Side-chain changes in a minibinder against a DUF2279 protein

The site on this target, a DUF2279 domain-containing protein from Bacteroidota, is a helical surface of leucines and aromatic rings with several lysines alongside. A binder has to cover the nonpolar side chains while leaving the charged groups with water or a partner. The starting design is a helical minibinder of 76 residues. All structures and binding effects described here are predictions, and none has been measured.

Target sequence: MKLFAATLLFFSLTIQAQERSSDNKKWRLTKNKVWTGGLVFLAGSAKGFNETLQFNYRIFEKTFPGANDQWFDPKKSWRNKYEGGLPDNGPKFFLSTSVLVMFTDQYHLNNFLQRSALISALVIKIGEGKKPFKHYLLDLVYYTACYQAGFSALYYPFTSRNYK

Starting binder: DDEEELRRLIKRIIEALLRNGLLEAVVFFVMSFAATGDPDDPDARVLREALRDVIDDGDLSPGDRRTLEYLEDLLA

Folding the sequences together gives this model.
């Protein structure tokens, strides 16, 4: 938790310093970077939650005993996309095994959220236009930190080491 | 020599990201540069060469290899 708190403090100090010394050639935490950082954090959270559901479902179930296993447990919910839960019967509804699979269970909804958030962040980033190469490297560091923070928020609380 | 140091740095960063299951970060980085970076920037060549170095080291899953080859082609 200290790393997460330190990261947030660093963002705050960086934003304040950059607002006072604005220069188009300097890397800074603009409003777009804050929004895209939030989208990347969301994508990391969706991935971390999927890993929890996939590998630590017993702990998730203990934490949320009212959760519907047929929606949240990937070992069961993968059948929801098929009529009667049987692959030979074909799709349960139009495109339920393809474009609309995100409406069949939490696992596929999380995949959709992850991809949509990353694509949205990328589109916003492209709209910012051309930058010096080192800014793309600094962006890589920043977005990796955002992604890993999101992942950690939903994955590590449900591991056996942290569940007591 | 600065280019060689940058090439090794990029290679190490990409390898570290892939070891940690962060292919998405690699894709985001390369695609954002490919879409908006200057294709005549010498750093574009250095990035493409670093991608080839990662591919050639040979410890990638088939999916990661395929993705990195696609990204290399975007920078050609």
């Amino acid at each position: 938790m200290k790393l997460f708190a330190a990261t947030l403090l660093f963002f705050s100090l960086t934003i304040q310093a950059q607002e006072r010394s604005s220069d188009n050639k300097k890397w800074r935490l603009t409003k777009n970077k804050v929004w895209t950082g939030g989208l990347v954090f969301l994508a990391g959270s969706a991935k971390g939650f999927n890993e929890t559901l996939q590998f630590n479902y017993r702990i998730f179930e203990k934490t949320f005993p009212g959760a519907n296993d047929q929606w949240f447990d990937p070992k069961k919910s993968w059948r929801n996309k098929y009529e009667g839960g049987l692959p030979d019967n074909g799709p349960k509804f139009f495109l339920s095994t393809s474009v609309l699979v995100m409406f069949t269970d939490q696992y596929h909804l999380n995949n959709f959220l992850q991809r949509s958030a990353l694509i949205s962040a990328l589109v916003i980033k492209i709209g910012e236009g051309k930058k010096p190469f080192k800014h793309y490297l600094l962006d890589l560091v920043y977005y990796t930190a955002c992604y890993q923070a999101g992942f950690s928020a939903l994955y590590y609380p449900f591991t056996s080491r942290n569940y007591k | 020599d600065d280019e060689e140091e940058l090439r090794r740095l990029i290679k190490r960063i990409i390898e570290a990201l892939l070891r940690n299951g962060l292919l998405e970060a690699v894709v985001f980085f390369v695609m954002s540069f490919a879409a908006t970076g200057d294709p005549d920037d010498p750093d574009a060549r250095v990035l493409r060469e670093a991608l080839r170095d990662v591919i050639d080291d040979g410890d990638l899953s088939p999916g990661d290899r395929r993705t990195l080859e696609y990204l290399e082609d975007l920078l050609a």

Binder helix 2 supplies most of the starting interface, with support from helices 1 and 3 and the connecting loops. Every change is in the binder, and each mutant is made from and compared with the template, the best design so far.

1. L22T/D41I alters two loop residues: binder L22 rests on target Y147 and Q148, and binder D41 grazes target F133. The mutant is predicted to bind far worse and has no reliable placement on the target. The smaller, polar threonine may cover the tyrosine poorly, but its effect cannot be separated from that of D41I.

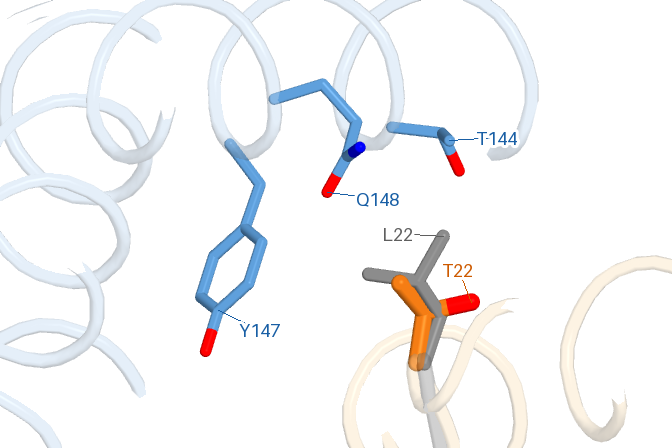
L22T near target T144, Y147 and Q148, with the mutant laid onto the template's pose, the old side chain gray, the new one orange and target residues blue. Only one of the repeated predictions is pictured each time, with dashes for its possible hydrogen bonds; the text follows the consensus of the predictions, so the two can differ.

2. In L6V/F29M, the original binder L6 touches target F133, while binder F29 sits among target F133, Y136, L137 and L140. This pair comes out far behind in the prediction. The binding geometry is uncertain, though a flexible methionine plausibly fills this hydrophobic patch less well than a ring.

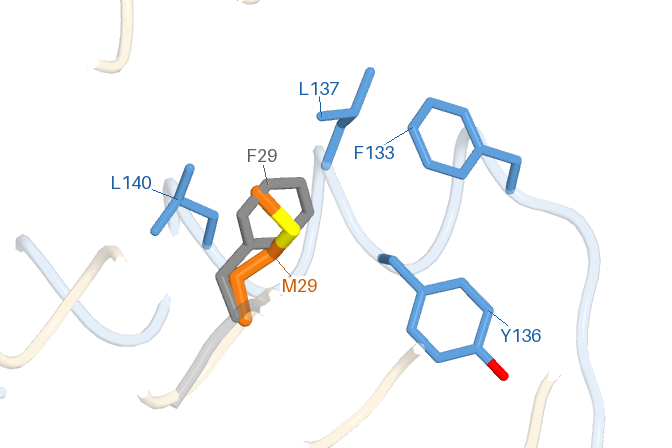
F29M beside target F133, Y136, L137 and L140.

3. I10V/D38P/D43H replaces binder I10 and D43, both against target F133, and binder D38, which forms a salt bridge with target K130. Predicted binding is about the same, and the template stays. The new residues keep those neighbours, although binder L47 leaves target F133. The salt bridge to target K130 passes to binder D41, which may offset the loss of the original.

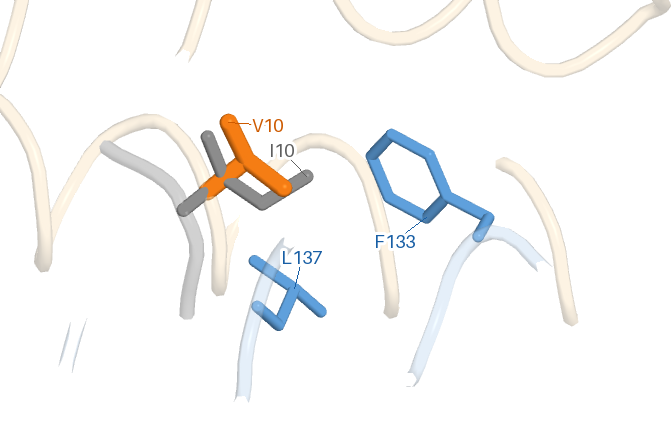
I10V with target F133 and L137.

4. L6Y/L17F/T36D involves binder L6 on target F133, binder L17 on target L140, and binder T36, which touches target I126 and G129 and hydrogen-bonds to Y136. Together the changes are predicted to weaken binding greatly. Both new rings keep the old contacts, and binder F17 adds target T144. Binder D36 retains the hydrogen bond but trades target I126 for K130, and binder E24 loses its bond to target Q114. These losses may outweigh the added packing.

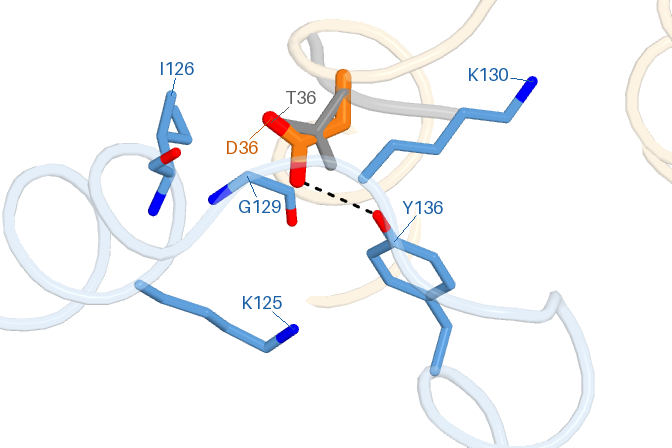
T36D among target K125, I126, G129, K130 and Y136.

5. L6Y/F29M combines a tyrosine at the leucine that touches target F133 with a methionine at the ring that meets target F133, Y136, L137 and L140. The result is a much poorer predicted binder, with no dependable pose. It shares F29M with mutant 2, which casts suspicion on the lost ring, although both also lose binder L6.

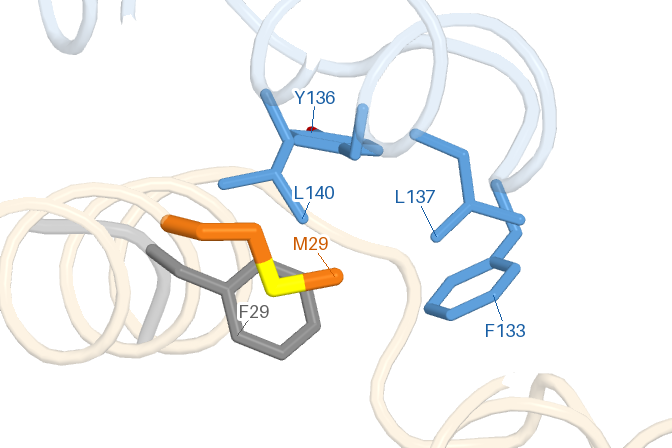
F29M and the target patch of F133, Y136, L137 and L140.

6. F28Y/L47Q adds polarity at binder F28, which lies against target A121, L122, K125 and Y143, and at binder L47, next to target F133. By the score, the mutant is far inferior. No convincing complex emerges, so the cost of burying a hydroxyl or an amide is only a possible explanation.

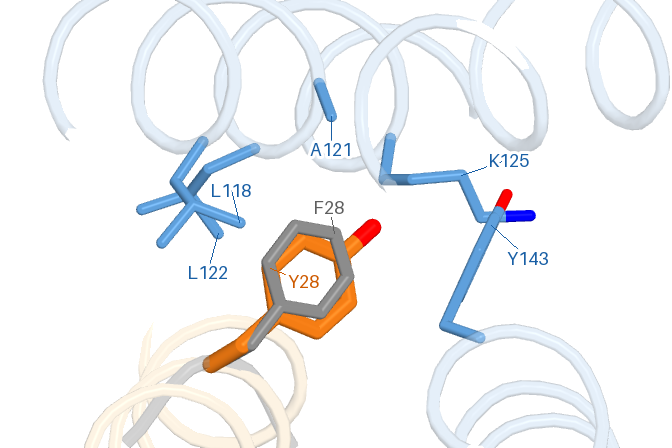
F28Y with target L118, A121, L122, K125 and Y143.

7. E24R/F33I/D41F reverses the charge of binder E24, which hydrogen-bonds to target Q114 and touches L118. It also replaces binder F33, on target F133 and Y136, and binder D41, at the edge of target F133. Predicted binding weakens sharply, and the pose is unresolved. Disrupted polar pairing or lost aromatic packing could each contribute.

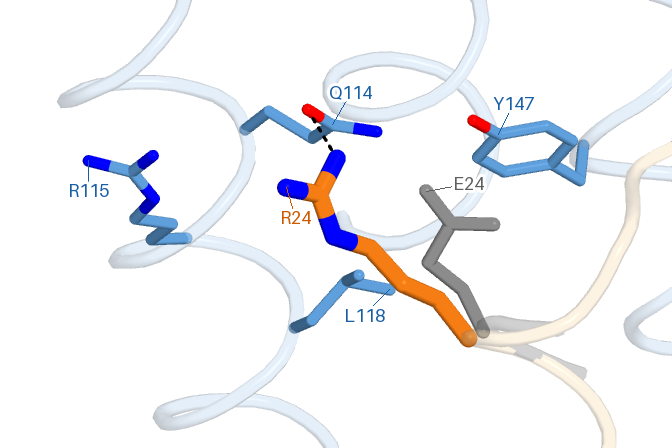
E24R near target Q114, R115, L118 and Y147.

8. F29V/M31F/T36V runs along helix 2, where binder F29 occupies the patch around target L137, binder M31 touches target L122, and binder T36 hydrogen-bonds to target Y136. The prediction puts it far behind the template, without a trustworthy pose. Valine has neither the reach of phenylalanine nor the hydroxyl of threonine, and either deficit might matter.

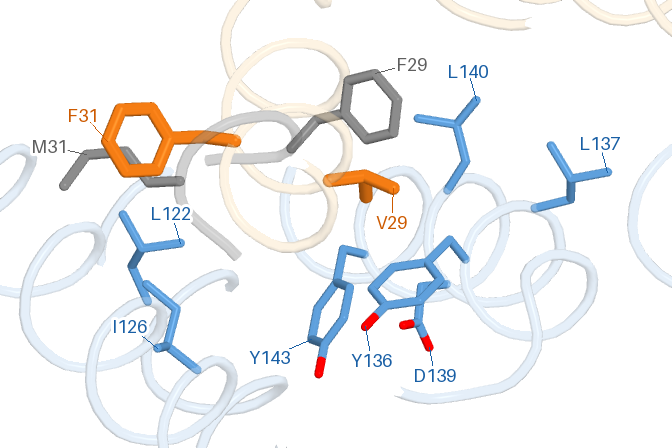
F29V/M31F with target L122, I126, Y136, L137, L140 and Y143.

9. F29L/T36Y removes the ring that contacts target F133, Y136, L137 and L140, and enlarges the threonine beside target I126, G129 and Y136. This mutant is predicted to bind much worse. Binder L29 holds only target Y136 and L140. Binder Y36 hydrogen-bonds to the backbone of target I126 and G129 in place of target Y136. The new bonds apparently fail to repay the lost contacts.

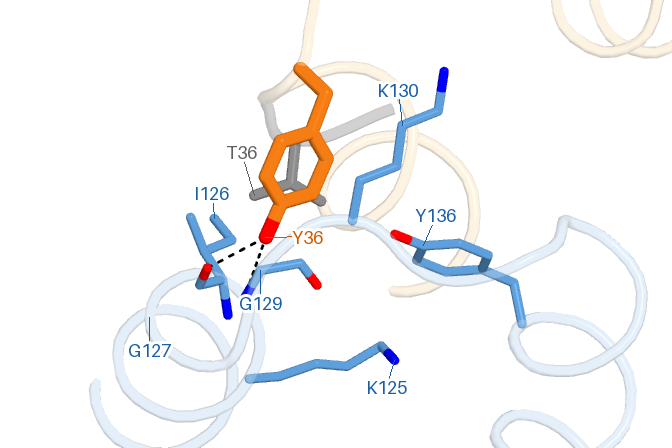
T36Y near target I126, G129, K130 and Y136, with the old binder laid onto the new pose.

10. E24A/D38S removes two acids, one hydrogen-bonded to target Q114 and the other paired with target K130. It is a poorer predicted binder. Binder A24 only brushes target L118, binder S38 has no lasting contact, and binder L47 leaves target F133. Binder D41 takes over the salt bridge as in mutant 3, where predicted binding holds, so E24A is the likelier cause.

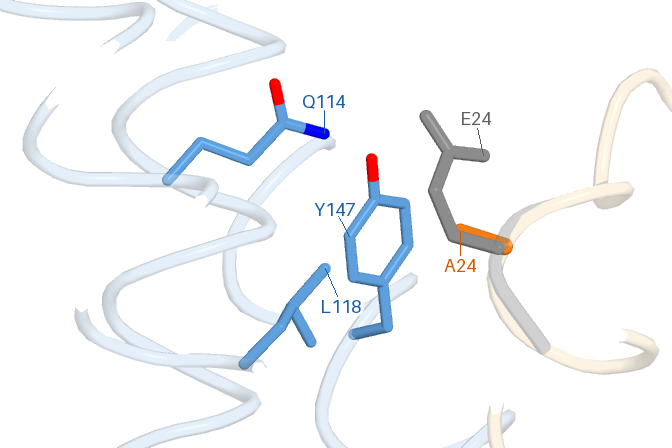
E24A beside target Q114, L118 and Y147.

11. F28L/S32F moves a ring one turn along helix 2, from a position against target A121, L122, K125 and Y143 to one that scarcely reaches target L122 and Y136. The mutant comes out far behind in the prediction. Binder F32 meets target L122, K125, I126 and Y136, but binder L28 is nearly disengaged, and binder E24 and M31 lose their contacts. The new bulk may lever the earlier part of the helix away.

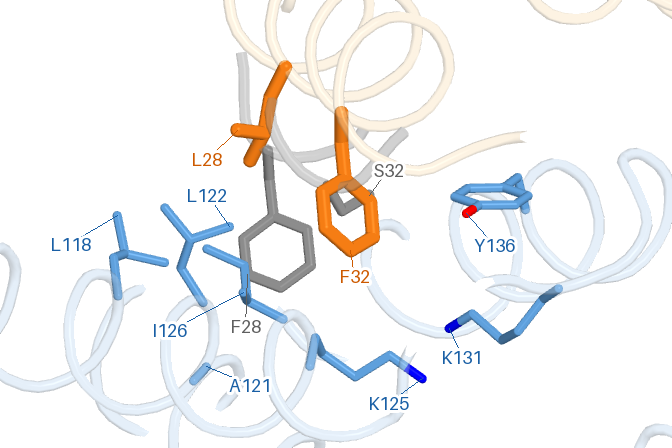
F28L/S32F among target A121, L122, K125, I126 and Y136.

12. F28L/F33H/A76S changes the ring beside target A121 and Y143, the ring on target F133 and Y136, and the binder's last residue, which has no regular partner. The score rates it far inferior, and its placement is unclear. Reducing hydrophobic coverage at two points on helix 2 is a plausible cause.

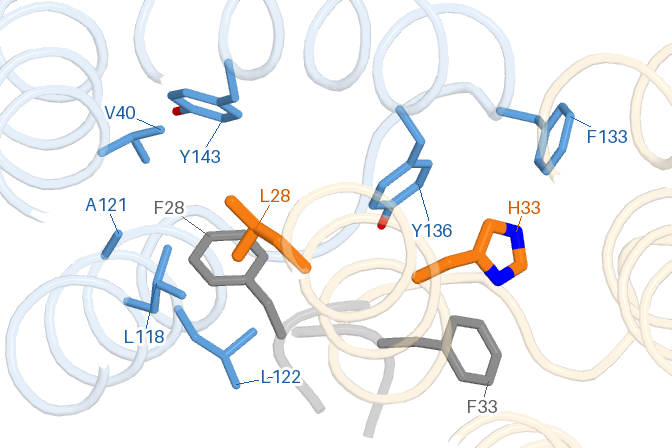
F28L/F33H with target A121, L122, F133, Y136 and Y143.

13. I10R/F29Y/M31E puts polar groups at binder I10, on target F133, at binder F29, in the patch around target L137, and at binder M31, on target L122. The combination is predicted to weaken binding greatly. It may bring too much polarity to a nonpolar face, but with no settled pose the loss cannot be assigned to one change.

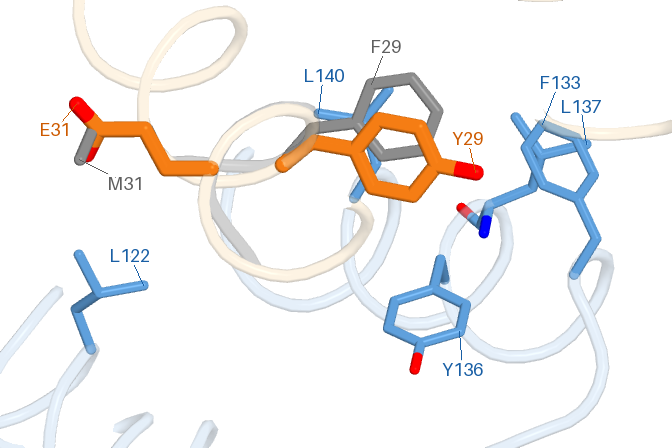
F29Y/M31E near target L122, F133, Y136, L137 and L140, with the mutant laid onto the template's pose.

14. F28V/T36R shrinks the ring against target A121, L122, K125 and Y143 and replaces the threonine bonded to target Y136. A much poorer predicted binder results, with no well-defined complex. Valine probably leaves a gap, and arginine may be repelled by target K130 and K131.

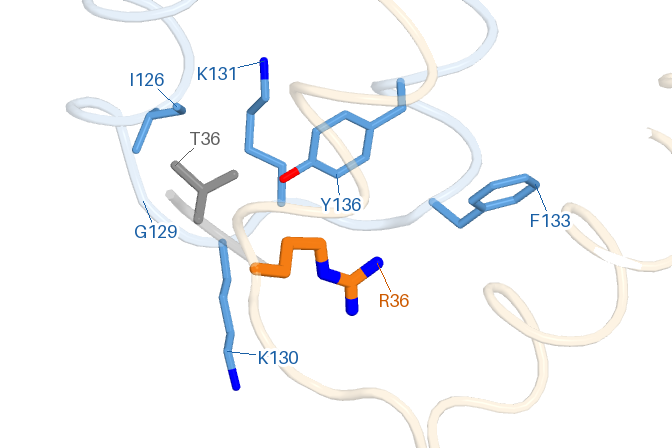
T36R beside target I126, G129, K130, K131 and Y136.

15. A16P/F28L alters binder A16, a helix 1 residue with no consistent target contact, and binder F28, on target A121, L122, K125 and Y143. The mutant is predicted to bind worse. Binder L28 keeps only target L122 and Y143, while helix 1 gains contacts, including binder P16 with target L9 and binder L17 with target F10 and T144. The drop is smaller than in mutants 11 and 12, suggesting that the changes accompanying F28L also matter.

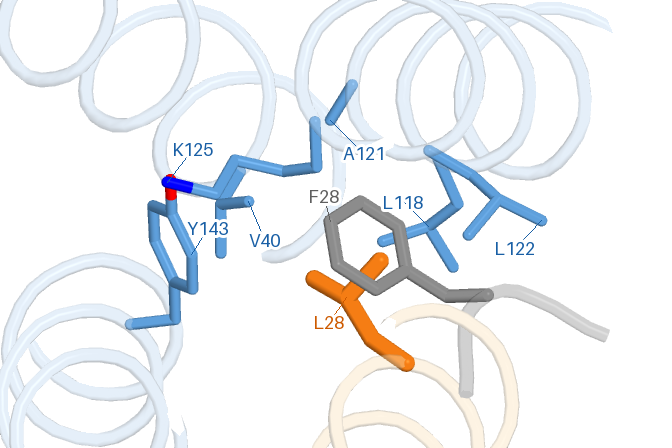
F28L with target L118, A121, L122, K125 and Y143.

16. A25I/S32E enlarges two small helix 2 residues: binder A25 just reaches target L140 and T144, and binder S32 skims target L122 and Y136. The pair is predicted to strengthen binding and becomes the template. Binder I25 rests on target Y147. Binder E32 lies along target K125 and Y136 and forms a salt bridge with target K131, despite the like charge of target D139 nearby. Added nonpolar contact and charge pairing may both help, but neither is tested alone.

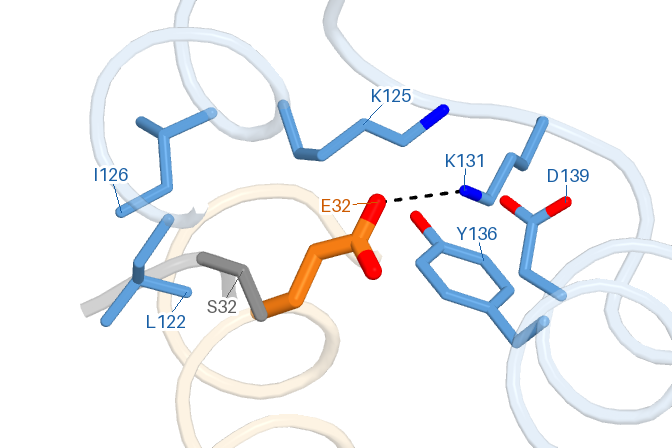
S32E among target K125, K131, Y136 and D139.

17. L9W/F28Y, made on the template carrying A25I/S32E, changes binder L9, which has no stable target contact, and binder F28, now on target A121, L122 and Y143. It is inferior by the score. Binder W9 finds no partner, while binder Y28 keeps the packing and adds a hydrogen bond to the backbone of target A121. These contacts do not explain the decline.

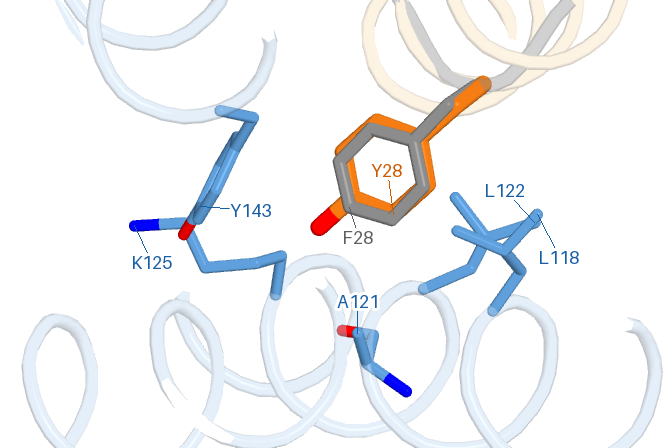
F28Y near target L118, A121, L122, K125 and Y143.

18. L17I/L22M/M31E replaces binder L17, now on target L140 and T144, binder L22, on target Y147 and Q148, and binder M31, on target L122. The mutant comes out ahead in the prediction, and all three changes are kept. Binder M22 extends to target T144, binder I17 keeps only target L140, and binder E31 hardly meets target L122. Binder I10 and I13 gain target L137 and L140 respectively, and the backbone of binder G21 hydrogen-bonds to target K47. Closer seating of helix 1 and the following loop may explain the gain, though no single change can be credited.

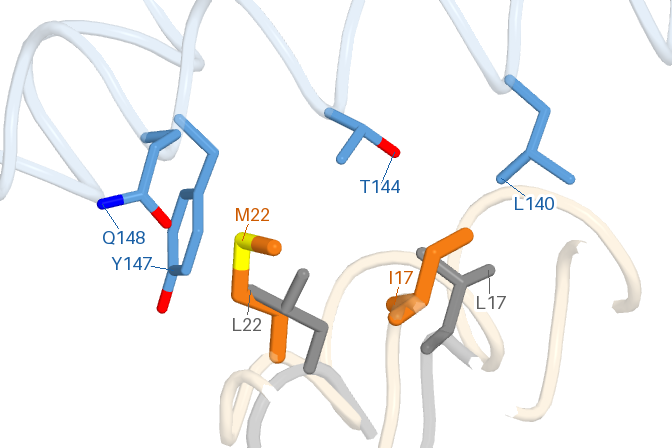
L17I/L22M with target L140, T144, Y147 and Q148.

The best design overall is mutant 18, which carries L17I/L22M/A25I/M31E/S32E. It is a better predicted binder than the starting design, and its interface is modelled with confidence.

Final binder: DDEEELRRLIKRIIEAILRNGMLEIVVFFVEEFAATGDPDDPDARVLREALRDVIDDGDLSPGDRRTLEYLEDLLA

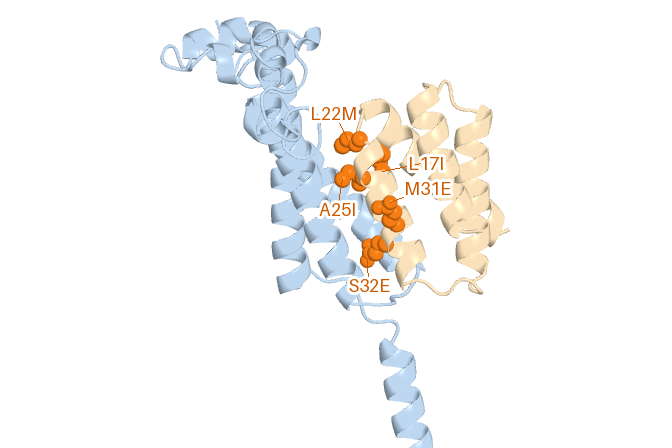
The whole final complex, with the target pale blue, the binder pale orange and the side chains that differ from the start shown as orange spheres.

Against this target, the predictions favor an aromatic core on helix 2. Binder F28 covers target A121, L122 and Y143, binder F29 covers target Y136, L137 and L140, and binder F33 covers target F133 and Y136. Every mutant that replaces one of these phenylalanines falls behind, even with tyrosine, although each carries other changes too. Aliphatic side chains at binder positions 6, 10, 13, 17 and 47 complete the packing around target F133, L137 and L140.

Polar residues are favored on either side of that core. In the final model, binder E24 pairs with target K47 and hydrogen-bonds to target Q114 and Y147, while the compact binder T36 fits against target I126 and G129 and bonds to target Y136. The predicted gains come with nonpolar side chains at binder positions 22 and 25, facing target T144 and Y147, and a glutamate at binder position 32 that reaches target K131. Binder positions 31 and 38 appear more permissive, since the first accepts glutamate in the final design and the second accepts proline in an otherwise comparable mutant.

The predictions argue against shrinking the core rings or making them more polar, removing the acid at binder position 24, and placing a charged or bulky residue at binder position 36. They also favor preserving the core over adding contacts at its expense.